# A nanobody against a fungal calponin-homology domain

The target is a calponin-homology (CH) domain-containing protein from Fungi incertae sedis.

Target sequence: MERRNIQVYEYLCHIGEAKDWLETCIEEEIAPIDKIEQSLRDGVIIAKIARIYEPSSVKKIFQDPRIQYRHSDNINYFLDAIRKIGLPENFHFELTDLYAKKNLPKVIYCIHALGYLLK

Starting nanobody, numbered sequentially along the chain like the target: QVQLVETGGGLVQAGGSLRLSCVASGGDFLLLETGWFRQAPGKERDFVAGIDMIDGDSYYQDSVKGRFTISRDNAKNTVYLQMNSLKPEDTAVYYCKAGVYDYGSRRYYPAVWGRGTLVTVSS

Structure prediction before any mutation:
Amino acid sequence: MERRNIQVYEYLCHIGEAKDWLETCIEEEIAPIDKIEQSLRDGVIIAKIARIYEPSSVKKIFQDPRIQYRHSDNINYFLDAIRKIGLPENFHFELTDLYAKKNLPKVIYCIHALGYLLK
Amino acid sequence: QVQLVETGGGLVQAGGSLRLSCVASGGDFLLLETGWFRQAPGKERDFVAGIDMIDGDSYYQDSVKGRFTISRDNAKNTVYLQMNSLKPEDTAVYYCKAGVYDYGSRRYYPAVWGRGTLVTVSS
């Protein structure tokens, strides 16, 4: 029980730090800590990060539902950017981890590690 | 490799209905954003309707909203387009497009296209 409480606390700290870094980079307020994992799913926030640090990876950020719905492209642009930036692959996540929600904590750990690398 | 096959096209009178189907096959894969585009003669291929295969959220071009309905059957890797109240301006070749994640290669394919199915709406 104590080990599980420490793990939850450490994860919440990672979410908080990732959220702070993301907000600082994009100069926008994003979802609260308890909703940030779901809010990342459309890939818009992480594509904005990719555009800042590796603009060659980002053709367009897809957030207009009237024209085209391409959340997976946003996510893939970010994954391409972190490879070019040189984040070690053990911190990367698979597209399905976010898009299909198969491992949302891994997405958070990736963003957190990227923030540390780029600070 | 994942292939998309459209069926259900044909000739229909204005005011009529058609249902298009798009079936994906070819290995171990996940369909991502999937949808329908159409191309009238001499025009570019235009978005019609899309669906998020995981969440089920659907999106429509303004000109078809209320008349067309996109739906999915994940067990069959199939997407449907129910087209009601058809108009002559709906005449086009309709193409299925999907974003695909291939589990075997662990690769993302942003655009897999079908061969298209012709819809002709006569006045």
């Amino acid at each position: 029980m104590e080990r599980r409480n420490i793990q939850v606390y450490e994860y919440l700290c990672h979410i908080g730090e990732a959220k702070d870094w993301l907000e600082t980079c994009i100069e926008e307020e994003i979802a609260p800590i308890d909703k940030i994992e779901q809010s990342l799913r459309d890939g818009v926030i992480i594509a904005k990060i990719a555009r800042i640090y590796e603009p060659s990876s980002v053709k367009k950020i897809f957030q207009d539902p009237r024209i085209q719905y391409r959340h997976s492209d946003n996510i893939n642009y970010f994954l391409d950017a972190i490879r070019k930036i040189g984040l070690p692959e053990n911190f990367h996540f698979e597209l399905t981890d976010l898009y299909a929600k198969k491992n949302l904590p891994k997405v958070i750990y990736c963003i957190h590690a990227l923030g540390y690398l780029l600070k | 490799q994942v292939q998309l096959v459209e069926t259900g096209g044909g000739l229909v009178q204005a005011g009529g209905s058609l249902r298009l189907s798009c079936v994906a096959s070819g290995g171990d894969f996940l369909l991502l954003e999937t949808g329908w585009f159409r191309q009238a003669p001499g025009k570019e291929r235009d978005f019609v309707a899309g669906i998020d295969m995981i969440d089920g959220d659907s999106y429509y071009q303004d000109s078809v909203k209320g008349r067309f309905t996109i739906s999915r059957d994940n067990a069959k890797n199939t997407v449907y387009l129910q087209m009601n109240s058809l108009k002559p301006e709906d005449t086009a070749v309709y193409y299925c497009k999907a974003g695909v994640y291939d589990y075997g290669s662990r690769r993302y394919y942003p655009a897999v296209w079908g061969r298209g199915t012709l819809v002709t709406v006569s006045s």

All structures and binding changes described here are computational predictions, not experimental observations.

## The CDR loops around target Ser72, Leu95 and Tyr99

Trial 1 makes Leu30→Ile + Leu32→Val + Tyr101→Leu in the starting nanobody, the first baseline. In CDR1, Leu30 grazes target Thr96 and Ala100, while Leu32 rests on target Ser72, Leu95 and Tyr99. Tyr101, in CDR3, hydrogen-bonds to target Glu94 and lies against Leu95 and Thr96. The variant is predicted to bind much worse, and no reliable complex emerges. Smaller side chains at 32 and 101 may leave this largely nonpolar patch poorly covered, but the three effects cannot be separated.

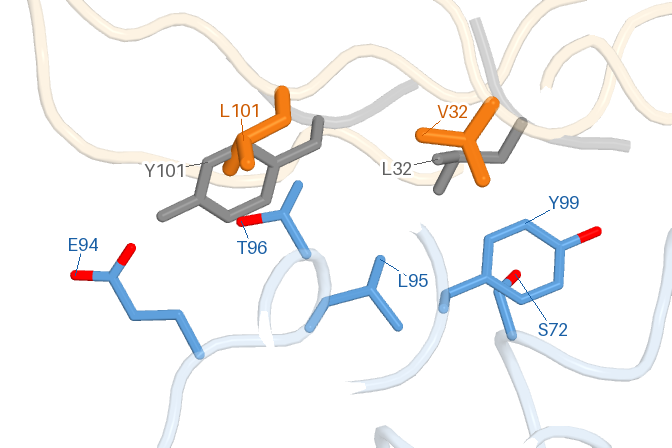
Tyr101→Leu and Leu32→Val near target Glu94, Leu95 and Tyr99, with old side chains in gray, new ones in orange and target residues in blue. Each close-up shows one of several predicted models, with close polar atoms joined by dashes; only those that persist from model to model count as bonds in the text.

Trial 2 tests Glu33→Thr + Asp55→Glu. Glu33, in CDR1, nestles among target Tyr69, Arg70, Ser72 and Tyr99. It hydrogen-bonds to the Ser72 side chain, to the backbone of target His71 and Ser72 and, through its own backbone, to Tyr99. Asp55, in CDR2, forms salt bridges with target Arg41 and Lys101. The result is a large predicted loss, with no dependable placement of the binder. Position 55 keeps its charge, so suspicion falls on the short, neutral threonine at 33.

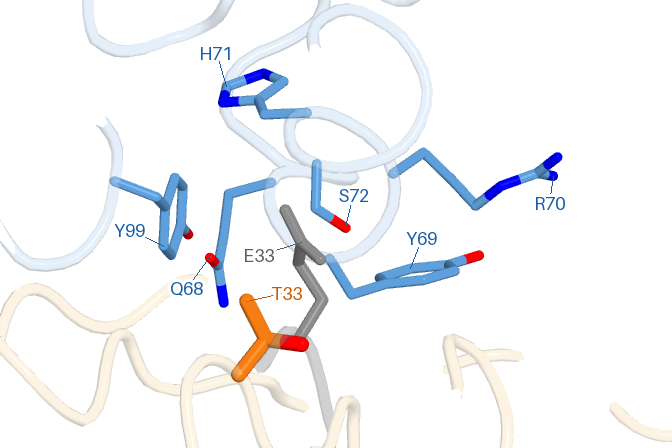
Glu33→Thr beside target Tyr69, Arg70, His71, Ser72 and Tyr99.

Trial 3 combines Glu33→Gln + Asp55→Asn + Tyr103→Arg. The first two turn those same acids into amides, and the third replaces a CDR3 residue that hydrogen-bonds to target Lys102. Together they are predicted to diminish binding sharply, leaving the binder's position uncertain. Amides cannot form salt bridges, and arginine brings a positive charge near a lysine, so several explanations are plausible.

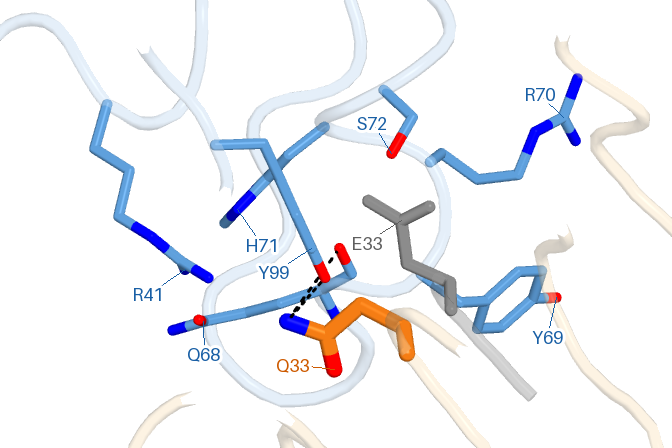
Glu33→Gln with target Arg41, Tyr69, His71, Ser72 and Tyr99.

Trial 4 makes the single replacement Tyr108→Phe in CDR3. The tyrosine lies across target Ser72, Asp73, Asn76 and Leu95, and hydrogen-bonds to Ser72 and to both the side chain and backbone of Asp73. The variant is a poorer predicted binder. Phenylalanine still touches Ser72, Asn76 and Leu95, but the hydrogen bonds and the Asp73 contact disappear. The hydroxyl probably helps by satisfying the polar side of this helical surface.

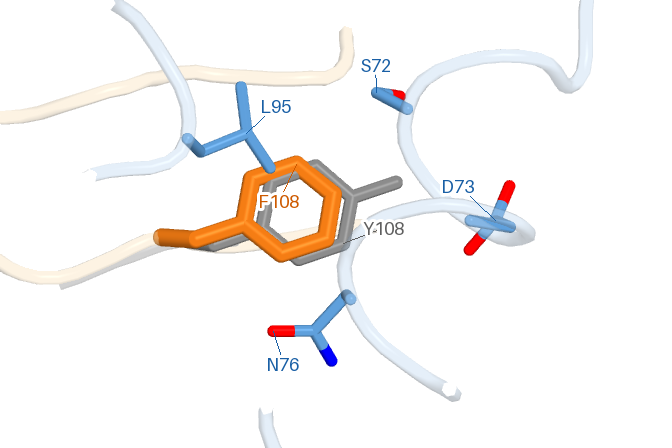
Tyr108→Phe against target Ser72, Asp73, Asn76 and Leu95.

## CDR2 and the target's charged residues

Trial 5 introduces Ile54→Trp + Arg106→Lys. Ile54, in CDR2, sits against target Tyr99 and Ala100, and Arg106, in CDR3, forms a salt bridge with target Glu94. This pair is predicted to bind far worse. Tryptophan finds no new partners despite its bulk, and lysine only brushes Glu94. The lost salt bridge is a likely contributor, since lysine lacks arginine's reach and broad charged head, although crowding at 54 is also possible.

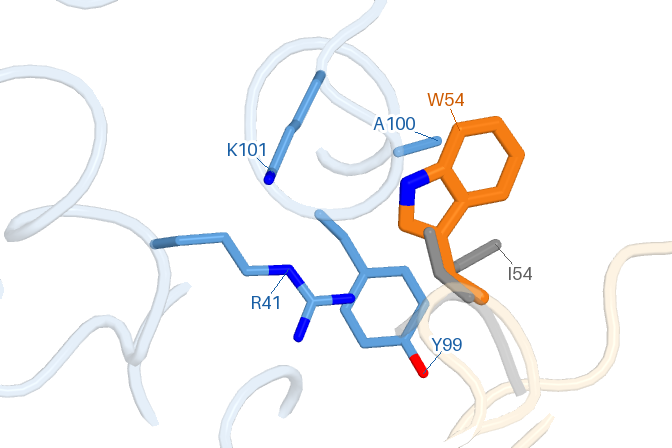
Ile54→Trp near target Arg41, Tyr99, Ala100 and Lys101.

Trial 6 pairs Glu33→Gln + Asp52→Phe. Glu33 supplies the hydrogen bonds to target His71 and Ser72. Asp52, in CDR2, forms a salt bridge with target Arg41, hydrogen-bonds to Tyr69 and Tyr99, and touches Tyr69. A large predicted loss follows, and the complex cannot be modelled with confidence. Both carboxylates are gone, and a phenyl ring is probably a poor substitute in the polar surroundings of position 52.

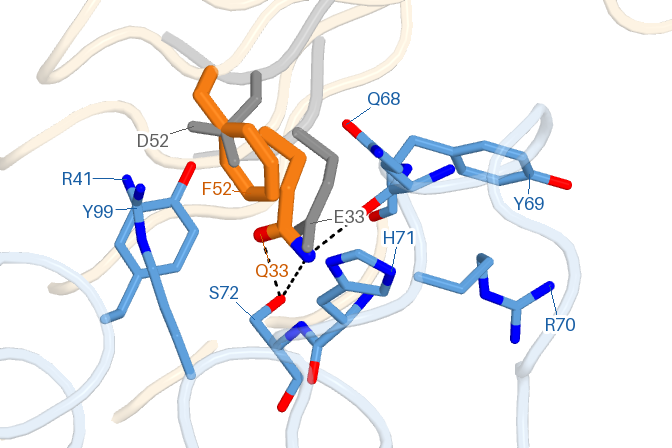
Glu33→Gln and Asp52→Phe among target Arg41, Tyr69, His71, Ser72 and Tyr99.

Trial 7 makes Asp55→Glu + Ser58→Asp, both in CDR2. Asp55 pairs with target Arg41 and Lys101, whereas Ser58 has no lasting contact with the target. The combination is predicted to boost binding and becomes the baseline. Glu55 keeps both salt bridges, leans against Arg41 and adds a hydrogen bond to target Gln38. Its extra reach is the apparent advantage, though Asp58, still without a steady partner, could act indirectly. This result also strengthens the case against Thr33 in trial 2.

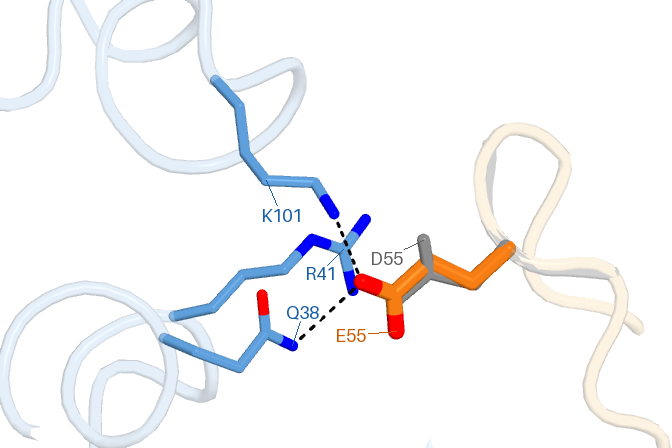
Asp55→Glu facing target Gln38, Arg41 and Lys101.

## Side-chain size along target residues 94 to 102

Trial 8 tries Leu32→Tyr + Tyr103→Leu. In this baseline, Leu32 contacts target Leu95 and Tyr99, and Tyr103 hydrogen-bonds to target Lys102. The variant is a much poorer predicted binder and has no well-defined bound arrangement. Tyrosine may be too large for the space at 32, and leucine cannot keep the bond to Lys102. Either could account for the result.

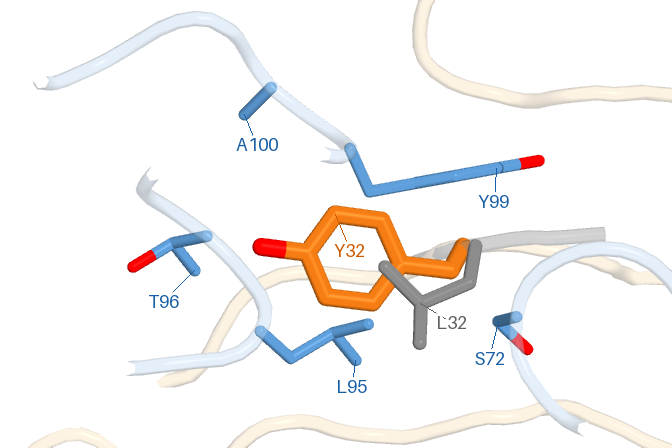
Leu32→Tyr beside target Leu95, Thr96, Tyr99 and Ala100.

Trial 9 changes only Tyr101→Asn, at the residue that covers target Leu95 and Thr96 and hydrogen-bonds to Glu94. This is predicted to diminish binding greatly, and the modelled complex becomes unreliable. Asparagine can form hydrogen bonds but is short and has little nonpolar surface, which suggests that the broad ring matters here.

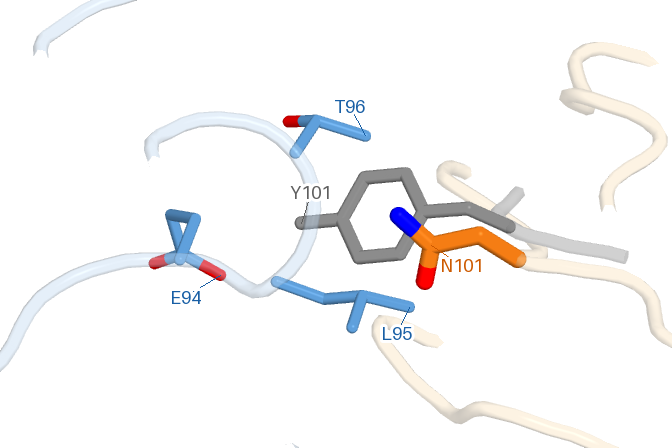
Tyr101→Asn near target Glu94, Leu95 and Thr96.

Trial 10 makes Asp52→Ser alone. The aspartate currently forms a salt bridge with target Arg41 and a hydrogen bond with target Tyr99. The predicted loss is large, and no trustworthy binding arrangement is found. Serine is small and polar, so bulk is an unlikely problem, and the missing negative charge beside Arg41 is the more probable cause.

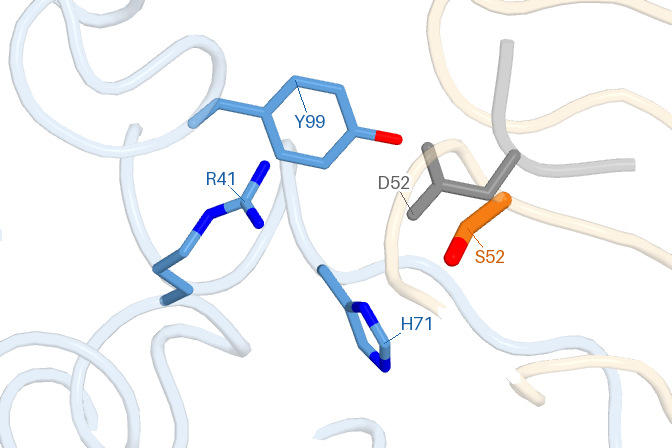
Asp52→Ser with target Arg41, His71 and Tyr99.

Trial 11 tests Asp52→Glu + Tyr108→Asn. Asp52 engages target Arg41 and Tyr99, while Tyr108 spans target Ser72, Asp73, Asn76 and Leu95 and hydrogen-bonds to the first two. The variant is predicted to bind much worse. Glu52 preserves the salt bridge and hydrogen bond and also presses against Tyr99, but Asn108 touches only Leu95. Most of the visible damage is at 108, although the longer acid may carry its own cost.

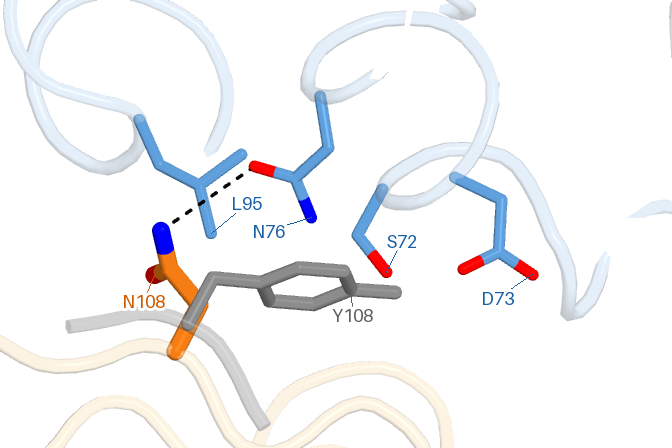
Tyr108→Asn against target Ser72, Asp73, Asn76 and Leu95.

Trial 12 makes Tyr101→Trp, again replacing the ring that lies on target Leu95 and Thr96 and hydrogen-bonds to Glu94. The outcome is a predicted gain, and Trp101 joins the baseline. The hydrogen bond is lost, but the larger ring contacts all three target residues. Elsewhere, binder Asp52 now touches target Tyr69, and binder Tyr59 hydrogen-bonds to its backbone. Taken with the asparagine result, this suggests that aromatic coverage matters more at 101 than the bond to Glu94.

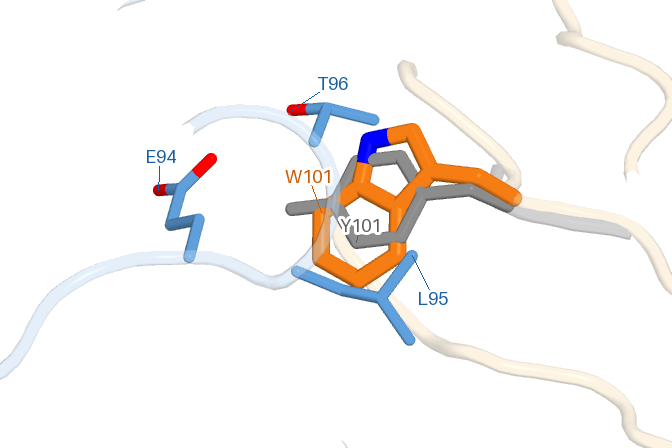
Tyr101→Trp over target Glu94, Leu95 and Thr96.

## The target loop around Tyr69 and its neighboring helices

Trial 13 isolates Asp52→Glu. In the new baseline, Asp52 pairs with target Arg41, touches Tyr69 and hydrogen-bonds to Tyr99. The longer acid gives a poorer predicted binder. It retains all these interactions and adds close contact with Tyr99, but binder Tyr59 loses its hydrogen bond to the target Tyr69 backbone. The extra methylene may nudge CDR2 out of place, so the lengthening that appears to suit position 55 does not transfer to 52.

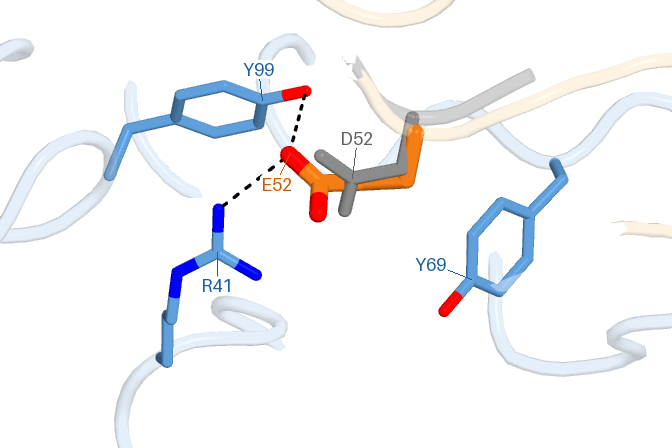
Asp52→Glu among target Arg41, Tyr69 and Tyr99.

Trial 14 combines Glu55→Pro + Tyr108→Phe. Glu55 engages target Gln38, Arg41 and Lys101, and Tyr108 hydrogen-bonds to target Ser72 and Asp73 while resting on Ser72, Asn76 and Leu95. The pair is predicted to diminish binding severely. Pro55 makes no persistent contact, and Phe108 lies against all four of its target neighbors without hydrogen bonds. Binder Asp52 and Met53 gain contact with target Tyr99 as Ile54 loses it, and Trp101 parts from target Glu94. Lost salt bridges and a reshaped CDR2 probably add to the cost of removing the hydroxyl.

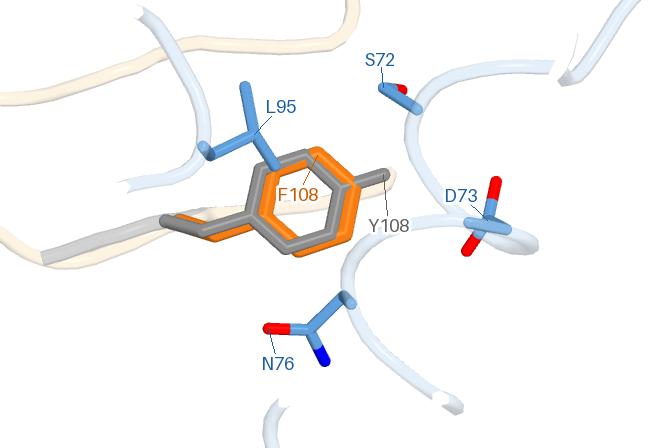
Tyr108→Phe beside target Ser72, Asp73, Asn76 and Leu95.

Trial 15 makes Leu32→Phe + Glu33→Ile + Asp52→Arg. Leu32 touches target Leu95 and Tyr99, Glu33 bonds to target His71, Ser72 and Tyr99, and Asp52 pairs with target Arg41. The variant is predicted to bind far worse, without a credible docked structure. Isoleucine has no side-chain hydrogen bonds to offer, arginine would face a like charge, and phenylalanine may crowd its site. No one replacement can be singled out.

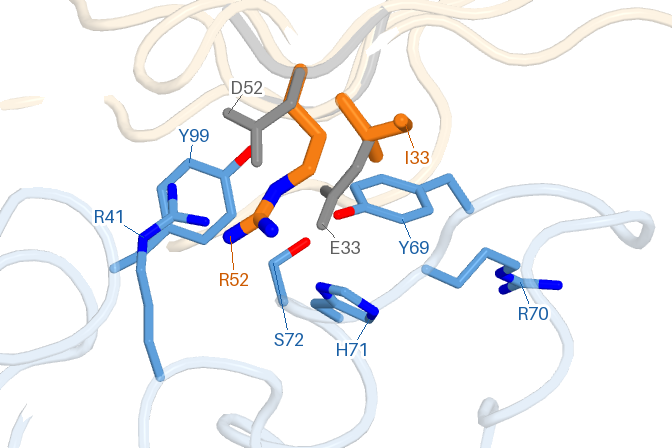
Glu33→Ile and Asp52→Arg near target Arg41, Tyr69, Ser72 and Tyr99, with the variant overlaid on the earlier design's pose.

Trial 16 introduces Tyr59→His + Tyr108→Phe + Pro110→Ser. Tyr59, in CDR2, lies against target Tyr69 and hydrogen-bonds to its backbone. Tyr108 bonds to target Ser72 and Asp73, and Pro110, also in CDR3, only skims Asp73. The variant is a better predicted binder, and all three replacements enter the baseline.

His59 hydrogen-bonds to the backbone of target Ile67 and Tyr69 and contacts Gln68 and Tyr69, while binder Asp52 no longer touches Tyr69. Phe108 covers target Ser72, Asp73, Asn76 and Leu95 without hydrogen bonds, and Ser110 forms new ones with target Arg70 and Asp73. Because Phe108 alone was a predicted loss, the gain probably comes from His59, Ser110 or both, with serine perhaps taking over as the polar partner of Asp73.

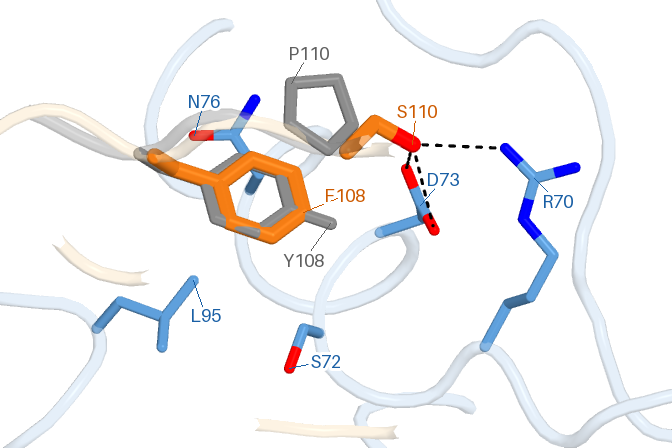
Tyr108→Phe and Pro110→Ser with target Arg70, Ser72, Asp73, Asn76 and Leu95.

Trial 17 makes Glu33→Ser alone. The glutamate contacts target Tyr69 through Ser72 as well as Tyr99, with hydrogen bonds to His71, Ser72 and Tyr99. The replacement brings a large predicted loss. Serine touches only Tyr69, and the surrounding interface shifts. Binder framework residue Phe37 moves from target Gln68 to Tyr69, Phe47 leaves target Ile67 and Gln68, and His59 meets target Pro65 and Arg66. The long carboxylate appears to anchor the binder at the start of the target helix, where backbone NH groups typically welcome a negative charge.

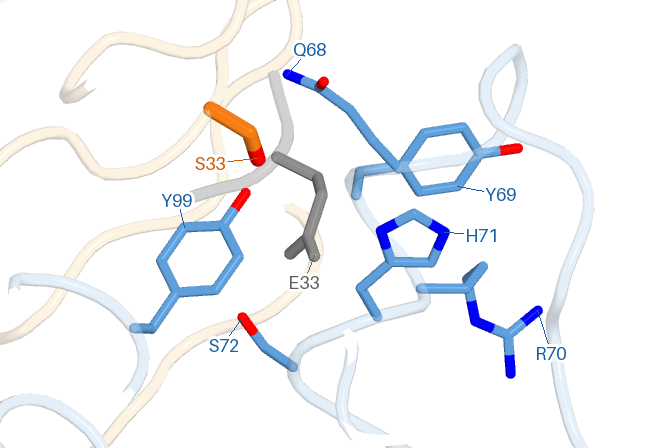
Glu33→Ser beside target Gln68, Tyr69, Arg70, His71, Ser72 and Tyr99.

## The interface as a whole

The best design is the baseline set in trial 16, which is predicted to bind far better than the start and has a confidently modelled interface. It carries Asp55→Glu + Ser58→Asp + Tyr59→His + Tyr101→Trp + Tyr108→Phe + Pro110→Ser.

Final sequence: QVQLVETGGGLVQAGGSLRLSCVASGGDFLLLETGWFRQAPGKERDFVAGIDMIEGDDHYQDSVKGRFTISRDNAKNTVYLQMNSLKPEDTAVYYCKAGVWDYGSRRFYSAVWGRGTLVTVSS

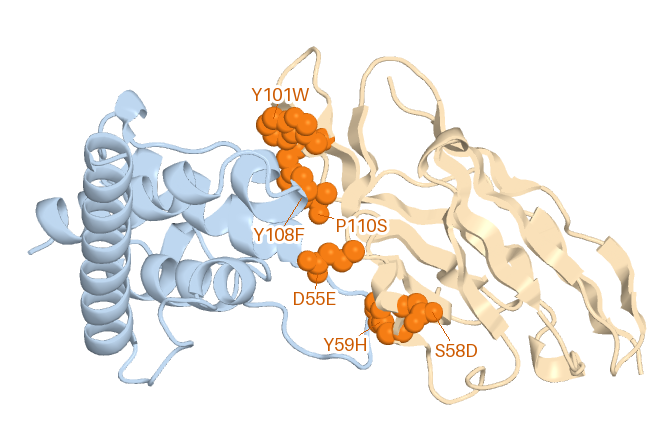
The whole final complex, with the target in pale blue, the binder in pale orange and the side chains that differ from the start as orange spheres.

The predictions favor a binder with three well-placed acids: Glu33 reaching the backbone of target His71 and Ser72, the shorter Asp52 facing target Arg41 and Tyr99, and Glu55 spanning target Gln38, Arg41 and Lys101. They also favor aromatic rings around target Leu95, with tryptophan at binder position 101 and a ring at 108. Phenylalanine is favored at 108 only in the company of His59 and Ser110, which supply hydrogen bonds to the target's Ile67 to Arg70 loop and to Asp73.

Binder Leu32 and Ile54 provide medium-sized nonpolar contacts with target Tyr99, while Tyr103 and Arg106 engage target Lys102 and Glu94. Keeping them is the cautious choice, although they were changed only in combination with other positions. The predictions argue against neutralizing the acids, lengthening Asp52, shrinking either aromatic ring to a small polar side chain, or removing the hydroxyl at 108 without adding polar contacts elsewhere.